# Side-chain replacements in a nanobody modelled against an AtuA-like ferredoxin-fold protein

The target is an AtuA-like ferredoxin-fold domain-containing protein from an unclassified Geomicrobium, and the sequence used may represent a single domain. The site lies across several β-strands and their adjoining loops, which present both nonpolar and charged side chains. The binder is a 120-residue nanobody. All structures and binding effects described here are computed, and none has been measured.

Target sequence: MKTIRLHEVAHARAGDKGEDTTISVFLYDDTYYDQIVEQIGAEQVRAHFTGIASGVVECFLLPQLAAVHYVIRGTRKGGVAAALELDAHGKSLGWHLLQMHVKL

Starting nanobody sequence: QVQLQESGGGLVQPGGSLRLSCAASGLTDPIFLDSWYRQAPGKERELVATTSNSDGSTQYADSVKGRFTISRDNAKNTVSLQMNSLKPEDTAVYYCNLEVFDRRDEDDYWGQGTQVTVSS

Computed backbone of the complex, before any changes:
């Protein structure tokens, strides 16, 4: 019904695991948790990181915390200059993820 | 403060088996992920296996599927990696990793590593 950006209902934390980036998304409350997480699954996140990441996305649900944890493979491989620039300028790839749209 | 200690590494012939263990002390957080990573000489650290106590899911790298099994003993706060049908390319330092989560944040902890050598 209404389309929003994920940052309107969540914040994110990014971590570095070598060539991979981890991102945890924490919803401010759990009211729409199930509805939101089905729109930001591994495939949707992978598509959103096209050109930034070269590998698969793993998705782990943390429903007790109204959160989702992702392992995004290949964000730091040297074959993508745009990914290096984004990492250097972006305070986090977490903010990039938070630009995704969800329908509530 | 969480501390992790790996054990169970060693020298084994191709086709053999090893079981790695990682014991956590100081773990008080209820939501966490256990992972094993490995790093071969001259290579980047790579994810091998993950298990979640939150959604119960388990993931494996394609290179180890069907040969490795991750499991957790909650009473002992110990995660294990059963490695069967070992190959020379499995030679690496294996690290356990524990990510713990609270309402708005996460921390990760690493063991110091245990060497696995597969050689004839």
């Amino acid at each position: 019904m209404k389309t929003i950006r994920l940052h309107e209902v969540a914040h994110a934390r990014a971590g570095d695991k070598g060539e991979d980036t981890t991102i945890s998304v924490f919803l401010y409350d759990d009211t729409y948790y199930d509805q939101i997480v089905e729109q930001i699954g591994a495939e949707q996140v992978r598509a959103h990181f096209t050109g930034i990441a070269s590998g698969v996305v793993e998705c782990f649900l943390l429903p007790q915390l109204a959160a989702v944890h992702y392992v995004i493979r290949g964000t730091r491989k040297g074959g993508v200059a745009a990914a290096l620039e984004l990492d250097a300028h972006g305070k986090s790839l977490g903010w990039h993820l938070l630009q995704m749209h969800v329908k509530l | 403060q969480v501390q992790l200690q790996e054990s169970g590494g060693g020298l084994v012939q191709p086709g053999g088996s090893l079981r790695l263990s990682c014991a956590a002390s100081g773990l008080t957080d209820p939501i966490f992920l256990d992972s094993w990573y490995r790093q071969a000489p001259g290579k980047e650290r790579e994810l091998v296996a993950t298990t979640s106590n939150s959604d119960g899911s388990t993931q494996y790298a394609d290179s180890v599927k069907g040969r490795f099994t991750i499991s957790r003993d909650n009473a002992k706060n110990t995660v294990s990696l059963q490695m069967n049908s070992l190959k020379p390319e499995d030679t690496a330092v294996y690290y356990c990793n524990l990510e713990v989560f609270d309402r708005r944040d996460e921390d990760d902890y690493w063991g110091q590593g245990t060497q696995v050598t597969v050689s004839s």

Residues are numbered sequentially along each chain, without an antibody numbering scheme. Replacements are always in the binder. Each mutant is made from, and compared with, the template, meaning the best design up to that point. The starting nanobody is the first template.

## p.Leu33Trp + p.Arg104Ile

Leu33 in CDR1 rests against target Phe60 and His69, while Arg104 in CDR3 lies against target His11 and hydrogen-bonds to it through the binder's main chain. If both replacements were made, binding would probably be severely compromised. The mutant cannot be placed reliably on the target. The large indole may crowd position 33, although the loss of arginine could also contribute.

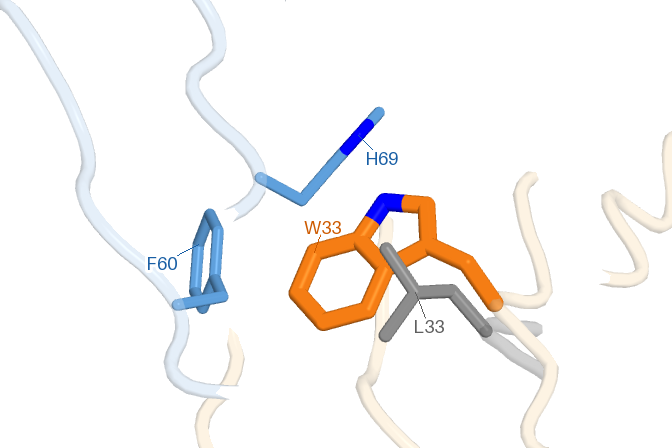
The p.Leu33Trp replacement beside target Phe60 and His69, with the old side chain in gray, the new one in orange and target residues in blue. Each close-up shows one of several predicted models, with close polar atoms joined by dashes; the text follows the consensus of the predictions, so the two can differ.

## p.Ile31Val

Ile31 in CDR1 contacts the target loop at Gln64 and Leu65. The predicted effect of valine is strongly unfavorable, and no dependable binding orientation emerges. Valine is only one carbon smaller, so reach toward this loop may matter, but the contacts do not explain so large a loss.

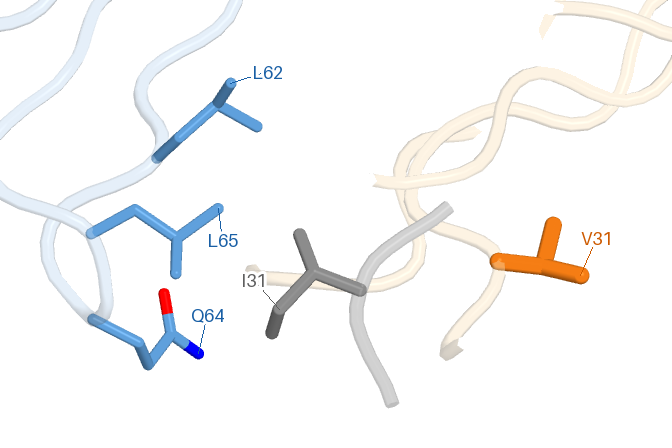
The p.Ile31Val replacement, overlaid on the template's pose, with target Leu62, Gln64 and Leu65.

## p.Asp55Glu + p.Asp102Gly

Asp55 in CDR2 lies against target Leu61 and hydrogen-bonds to its backbone, whereas Asp102 in CDR3 only grazes target Phe26 and Leu65. In predicted binding, this mutant falls far below the template. Its position on the target is uncertain. Glutamate may overshoot the backbone partner, or glycine may make CDR3 too flexible.

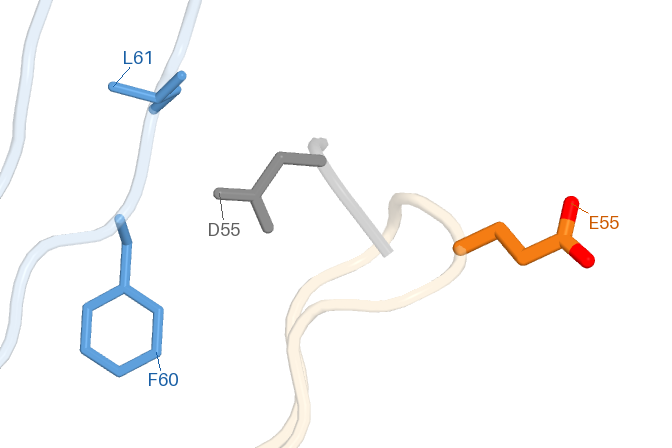
The p.Asp55Glu replacement, overlaid on the template's pose, with target Phe60 and Leu61.

## p.Phe101Asp

The ring of Phe101 in CDR3 sits against target Leu62 and His69. With aspartate here, the modelled grip loosens drastically, and no credible complex forms. The likely cause is that a broad nonpolar surface gives way to a small charged group, which is costly to bury beside a leucine.

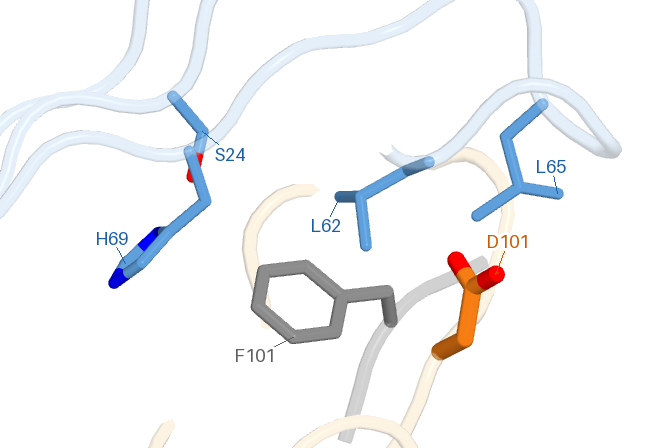
The p.Phe101Asp replacement, overlaid on the template's pose, with target Ser24, Leu62, Leu65 and His69.

## p.Ser54Tyr + p.Arg104Tyr

Ser54 in CDR2 touches target Leu62 and hydrogen-bonds to Gln64 and the Leu61 backbone, and Arg104 adjoins target His11. Against the template, the computed result is about equivalent, and the mutant is not adopted.

Tyr54 rests on target Pro63 and Gln64, while Tyr104 keeps the main-chain bond to His11 and meets target Tyr28. Binder Asp55 leaves target Leu61, but framework Arg45 and Leu47 form backbone hydrogen bonds to target Glu19 and Asp20, respectively. These gains may offset the lost CDR2 bonds.

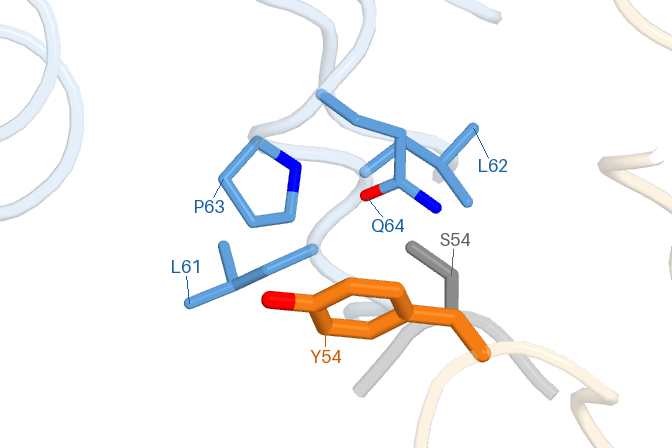
The p.Ser54Tyr replacement with target Leu61, Leu62, Pro63 and Gln64.

## p.Ile31Asp + p.Asp102Pro

Ile31 leans on target Gln64 and Leu65, and Asp102 brushes target Phe26 and Leu65. Making these replacements would be expected to impair binding greatly. The model offers no trustworthy arrangement of the two chains. A short carboxylate is probably a poor neighbor for Leu65, though proline could also distort CDR3.

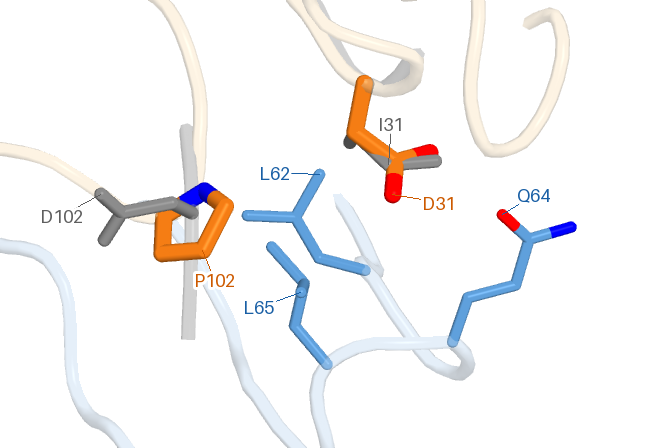
The p.Ile31Asp + p.Asp102Pro mutant with target Leu62, Gln64 and Leu65.

## p.Glu99Arg + p.Arg103Ile

Glu99 in CDR3 forms a salt bridge with target Lys17 and a hydrogen bond with His69, while Arg103 lies at the fringe of target Phe26 and Leu65. The pair is predicted to be unfavorable.

Arg99 still touches His69 but brings a positive charge close to Lys17, and Ile103 only skims Leu65. Binder Asp108 pairs with the lysine instead, and Arg104 loses its bond to target His11. Charge repulsion is a plausible cause, although the two replacements are not separated.

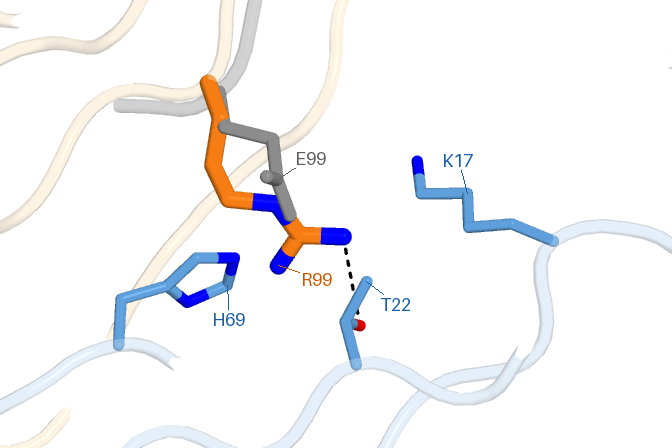
The p.Glu99Arg replacement with target Lys17, Thr22 and His69.

## p.Leu33Trp + p.Asp55Thr

Leu33 abuts target Phe60 and His69, and Asp55 bonds to the target backbone at Leu61. The mutant's computed binding underperforms the template by a wide margin, with no convincing docked structure. Both Trp33 mutants fare alike, which points toward excess bulk, but each carries a second replacement.

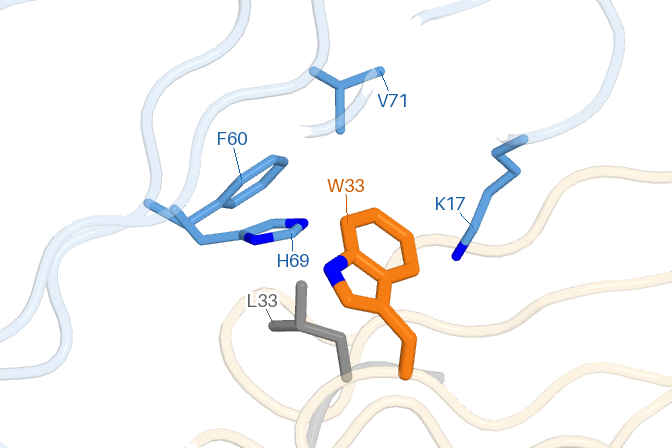
The p.Leu33Trp replacement with target Lys17, Phe60, His69 and Val71.

## p.Leu33Phe + p.Asp108Glu

Leu33 contacts the rings of target Phe60 and His69, while Asp108 in CDR3 makes only marginal contact with target Lys17. The predicted hold on the target weakens sharply, and the binding mode is unresolved. Since the change at 108 is conservative and peripheral, an ill-fitting aromatic ring at 33 is the more likely cause.

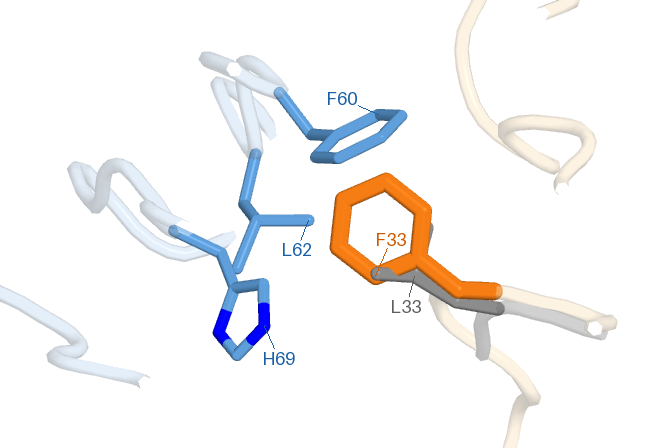
The p.Leu33Phe replacement, overlaid on the template's pose, with target Phe60, Leu62 and His69.

## p.Asp55Asn

Asp55 nestles against target Leu61 and hydrogen-bonds to its main chain. With the similarly sized but neutral asparagine, the prediction is worse than for the template.

Asn55 hardly reaches Leu61, and binder Ser54 loses its contact with target Leu62 and its bond to Gln64. New links from binder Gln59 to the target Cys59 backbone, and from binder Asp108 to target Lys17, apparently do not compensate. The carboxylate may help seat this CDR2 turn.

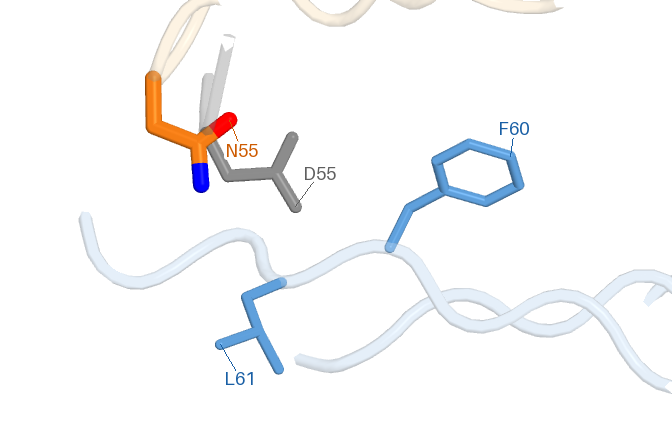
The p.Asp55Asn replacement with target Phe60 and Leu61.

## p.Ser54Gly + p.Asp55Glu

Ser54 and Asp55 both bond to the target Leu61 backbone, and Ser54 also engages target Leu62 and Gln64. If these replacements were made, binding would probably be weakened.

Gly54 has no lasting contact and Glu55 scarcely meets Leu61, although binder Asp108 gains a salt bridge to target Lys17. The turn seems to give up its contacts with no local substitute. Glu55 is compatible with a defined complex here, which casts some suspicion on Gly102 in the earlier Glu55 mutant.

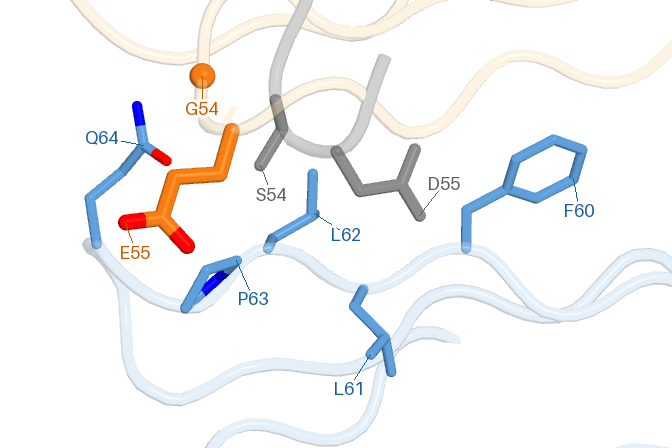
The p.Ser54Gly + p.Asp55Glu mutant with target Phe60, Leu61, Leu62, Pro63 and Gln64.

## p.Phe101Glu + p.Arg103Pro

Phe101 covers target Leu62 and His69, and Arg103 lightly touches target Phe26 and Leu65. The computed effect is highly unfavorable, leaving no reliable placement. This agrees with the result for Asp101 and suggests that an acid cannot stand in for the ring, though proline may add strain of its own.

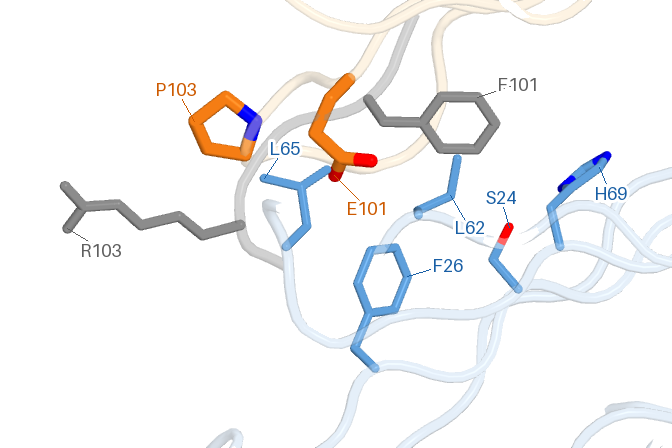
The p.Phe101Glu + p.Arg103Pro mutant, overlaid on the template's pose, with target Ser24, Phe26, Leu62, Leu65 and His69.

## p.Leu33Ile

Leu33 lies against target Phe60 and His69, and isoleucine is its isomer, branched nearer the backbone. This mutant outperforms the template in predicted binding and becomes the new template.

Ile33 keeps both partners. In the framework, Arg45 gains a backbone-to-backbone bond with target Glu19, and Glu44 meets target Arg76. Binder Glu44 no longer places its charge near Glu19, though Glu46 now does. The altered branching may let the nanobody settle more closely without adding bulk.

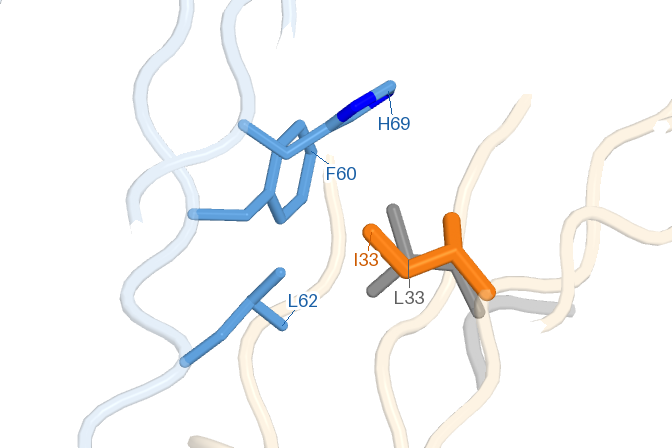
The p.Leu33Ile replacement with target Phe60, Leu62 and His69.

## p.Asp29Tyr

Asp29 in CDR1 makes no persistent contact with the target. With tyrosine in its place, the modelled grip slackens greatly, and the complex is poorly defined. Interface contacts do not explain this result. One possibility is that aspartate shapes the loop carrying Ile31 and Ile33.

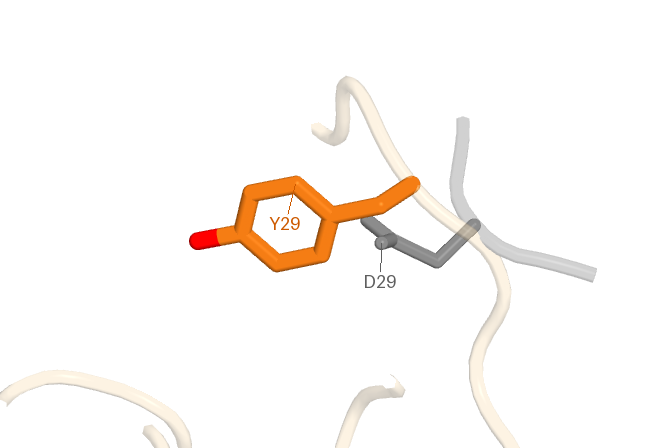
The p.Asp29Tyr replacement, overlaid on the template's pose, with no target residue near enough to be drawn.

## p.Ile31His

Ile31 rests on target Gln64 and Leu65. Histidine gives a computed outcome roughly equal to the template's and is not carried forward.

His31 preserves both contacts and adds a hydrogen bond to Gln64. Binder Arg103 gains bonds to the target backbone at Leu27, Tyr28 and Leu65, while Ser54 loses its bond to target Leu61. Taken with the valine and aspartate mutants, this suggests that position 31 needs sufficient reach more than a purely nonpolar side chain.

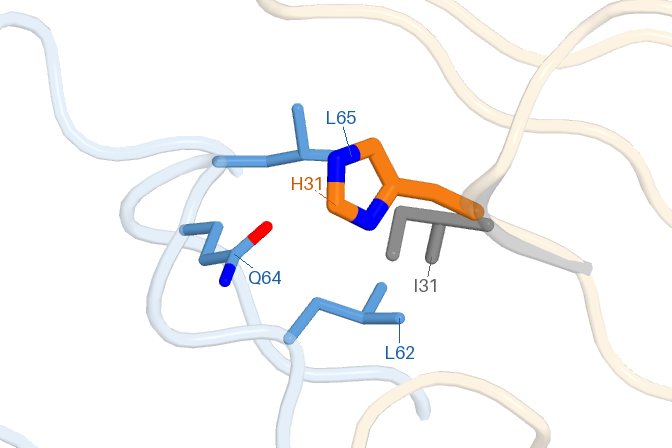
The p.Ile31His replacement with target Leu62, Gln64 and Leu65.

## p.Ile33Asp

Ile33 is in contact with target Phe60 and His69. Placing aspartate here would probably damage binding severely. No well-supported complex is obtained. This single replacement suggests that modest size is not enough at position 33, and that the side chain facing Phe60 should also be nonpolar.

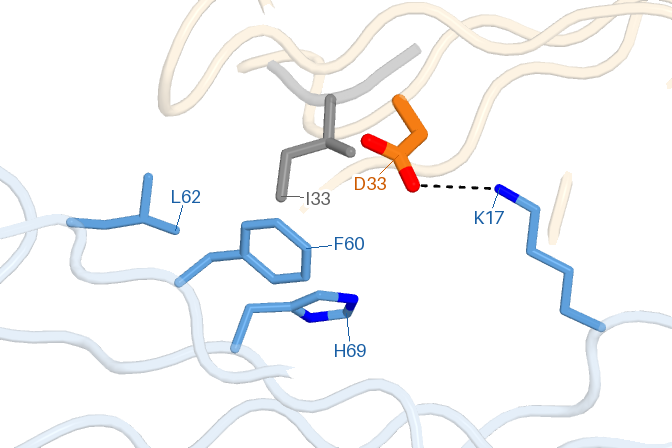
The p.Ile33Asp replacement with target Lys17, Phe60, Leu62 and His69.

## p.Thr50Ile

Thr50 in CDR2 touches target Phe60. The predicted effect of isoleucine is favorable, and this mutant, which retains Ile33, becomes the template.

Ile50 stays against Phe60, and binder Ser57 takes over from Gln59 in contacting that ring. Binder Arg103 bonds to the backbone of target Leu27 and Tyr28, and binder Glu46 is no longer close to the like charge of target Glu19. Exchanging a hydroxyl for an ethyl group preserves the branching and probably gives the ring better nonpolar cover.

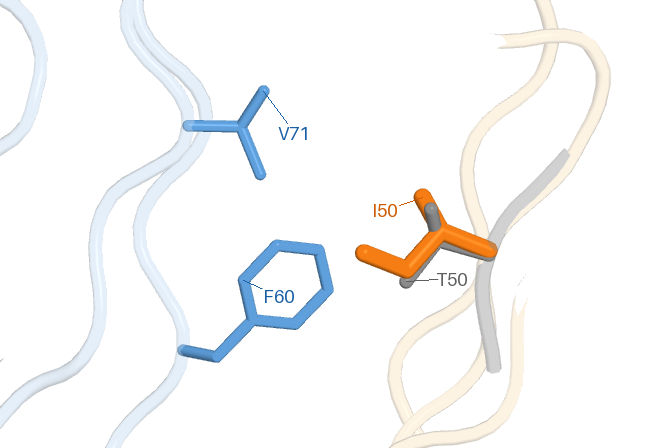
The p.Thr50Ile replacement with target Phe60 and Val71.

## p.Ile33Met + p.Phe101Asn

Ile33 meets target Phe60 and His69, and in this template Phe101 contacts target Phe26, Leu62, Leu65 and His69. The mutant's predicted binding trails far behind the template's, and its orientation cannot be established. Asparagine, though uncharged, probably leaves this largely nonpolar patch uncovered. Flexible methionine may also fit less well than isoleucine.

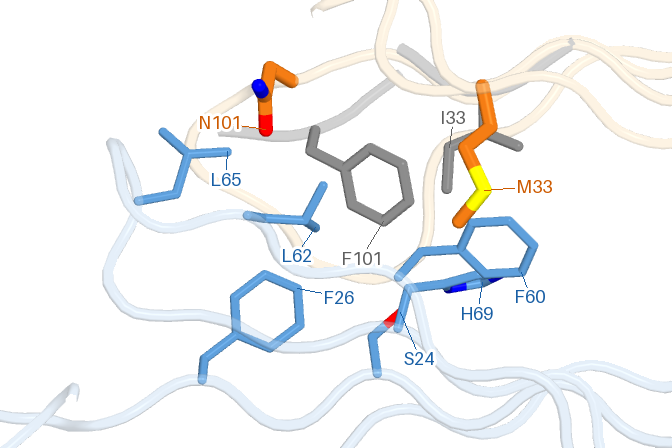
The p.Ile33Met + p.Phe101Asn mutant, overlaid on the template's pose, with target Ser24, Phe26, Phe60, Leu62, Leu65 and His69.

## p.Ser52Leu + p.Asp102Thr

Ser52 in CDR2 touches target Phe60, and Asp102 is at the edge of target Phe26 and Leu65. The modelled grip tightens, and both replacements are kept.

Leu52 spans Phe60 and target Leu62, while Thr102 remains peripheral. Binder Arg45 bonds to the target Lys17 backbone, and Arg104 settles against target Tyr28. Ser54 and Asp55 lose their bonds to target Leu61, and Ser54 leaves Leu62, so these contacts appear replaceable. Wider nonpolar coverage by leucine is a plausible reason for the gain, but removing the charge at 102 may also help.

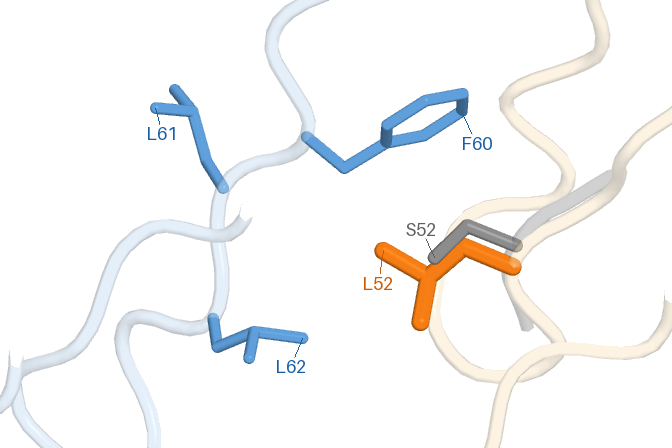
The p.Ser52Leu replacement with target Phe60, Leu61 and Leu62.

## The resulting design and what the target favors

The best design overall carries p.Leu33Ile + p.Thr50Ile + p.Ser52Leu + p.Asp102Thr. It is predicted to bind far better than the starting nanobody, and its interface is modelled with confidence.

Final nanobody sequence: QVQLQESGGGLVQPGGSLRLSCAASGLTDPIFIDSWYRQAPGKERELVAITLNSDGSTQYADSVKGRFTISRDNAKNTVSLQMNSLKPEDTAVYYCNLEVFTRRDEDDYWGQGTQVTVSS

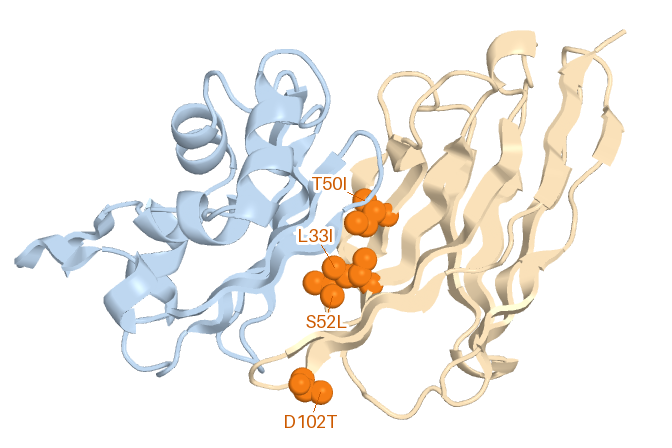
The whole final complex, with the target in pale blue, the binder in pale orange and side chains that differ from the start as orange spheres.

The predictions favor close nonpolar coverage of target Phe60, Leu62 and His69. The binder supplies this with branched aliphatic side chains at 33, 50 and 52 and a phenylalanine at 101. At 31, isoleucine and histidine serve about equally against target Gln64 and Leu65.

Around this core, the models pair acids with the target's bases: binder Glu99 and Asp108 with Lys17, and binder Asp105 with Arg13. Framework Tyr37 and Trp110 also flank Lys17, and binder Asn97 hydrogen-bonds to it. Binder Arg45, Leu47, Arg103 and Arg104 add hydrogen bonds involving the backbone, though their individual value is not isolated.

The predictions argue against acids at 33 or 101, shortening residue 31 to valine, and tyrosine at 29, even though that position lies outside the interface. Evidence from paired replacements also cautions against aromatic bulk at 33, asparagine at 101, a positive charge at 99, and glycine or proline in the middle of CDR3. The CDR2 hydrogen bonds to target Leu61 appear expendable when other contacts take their place.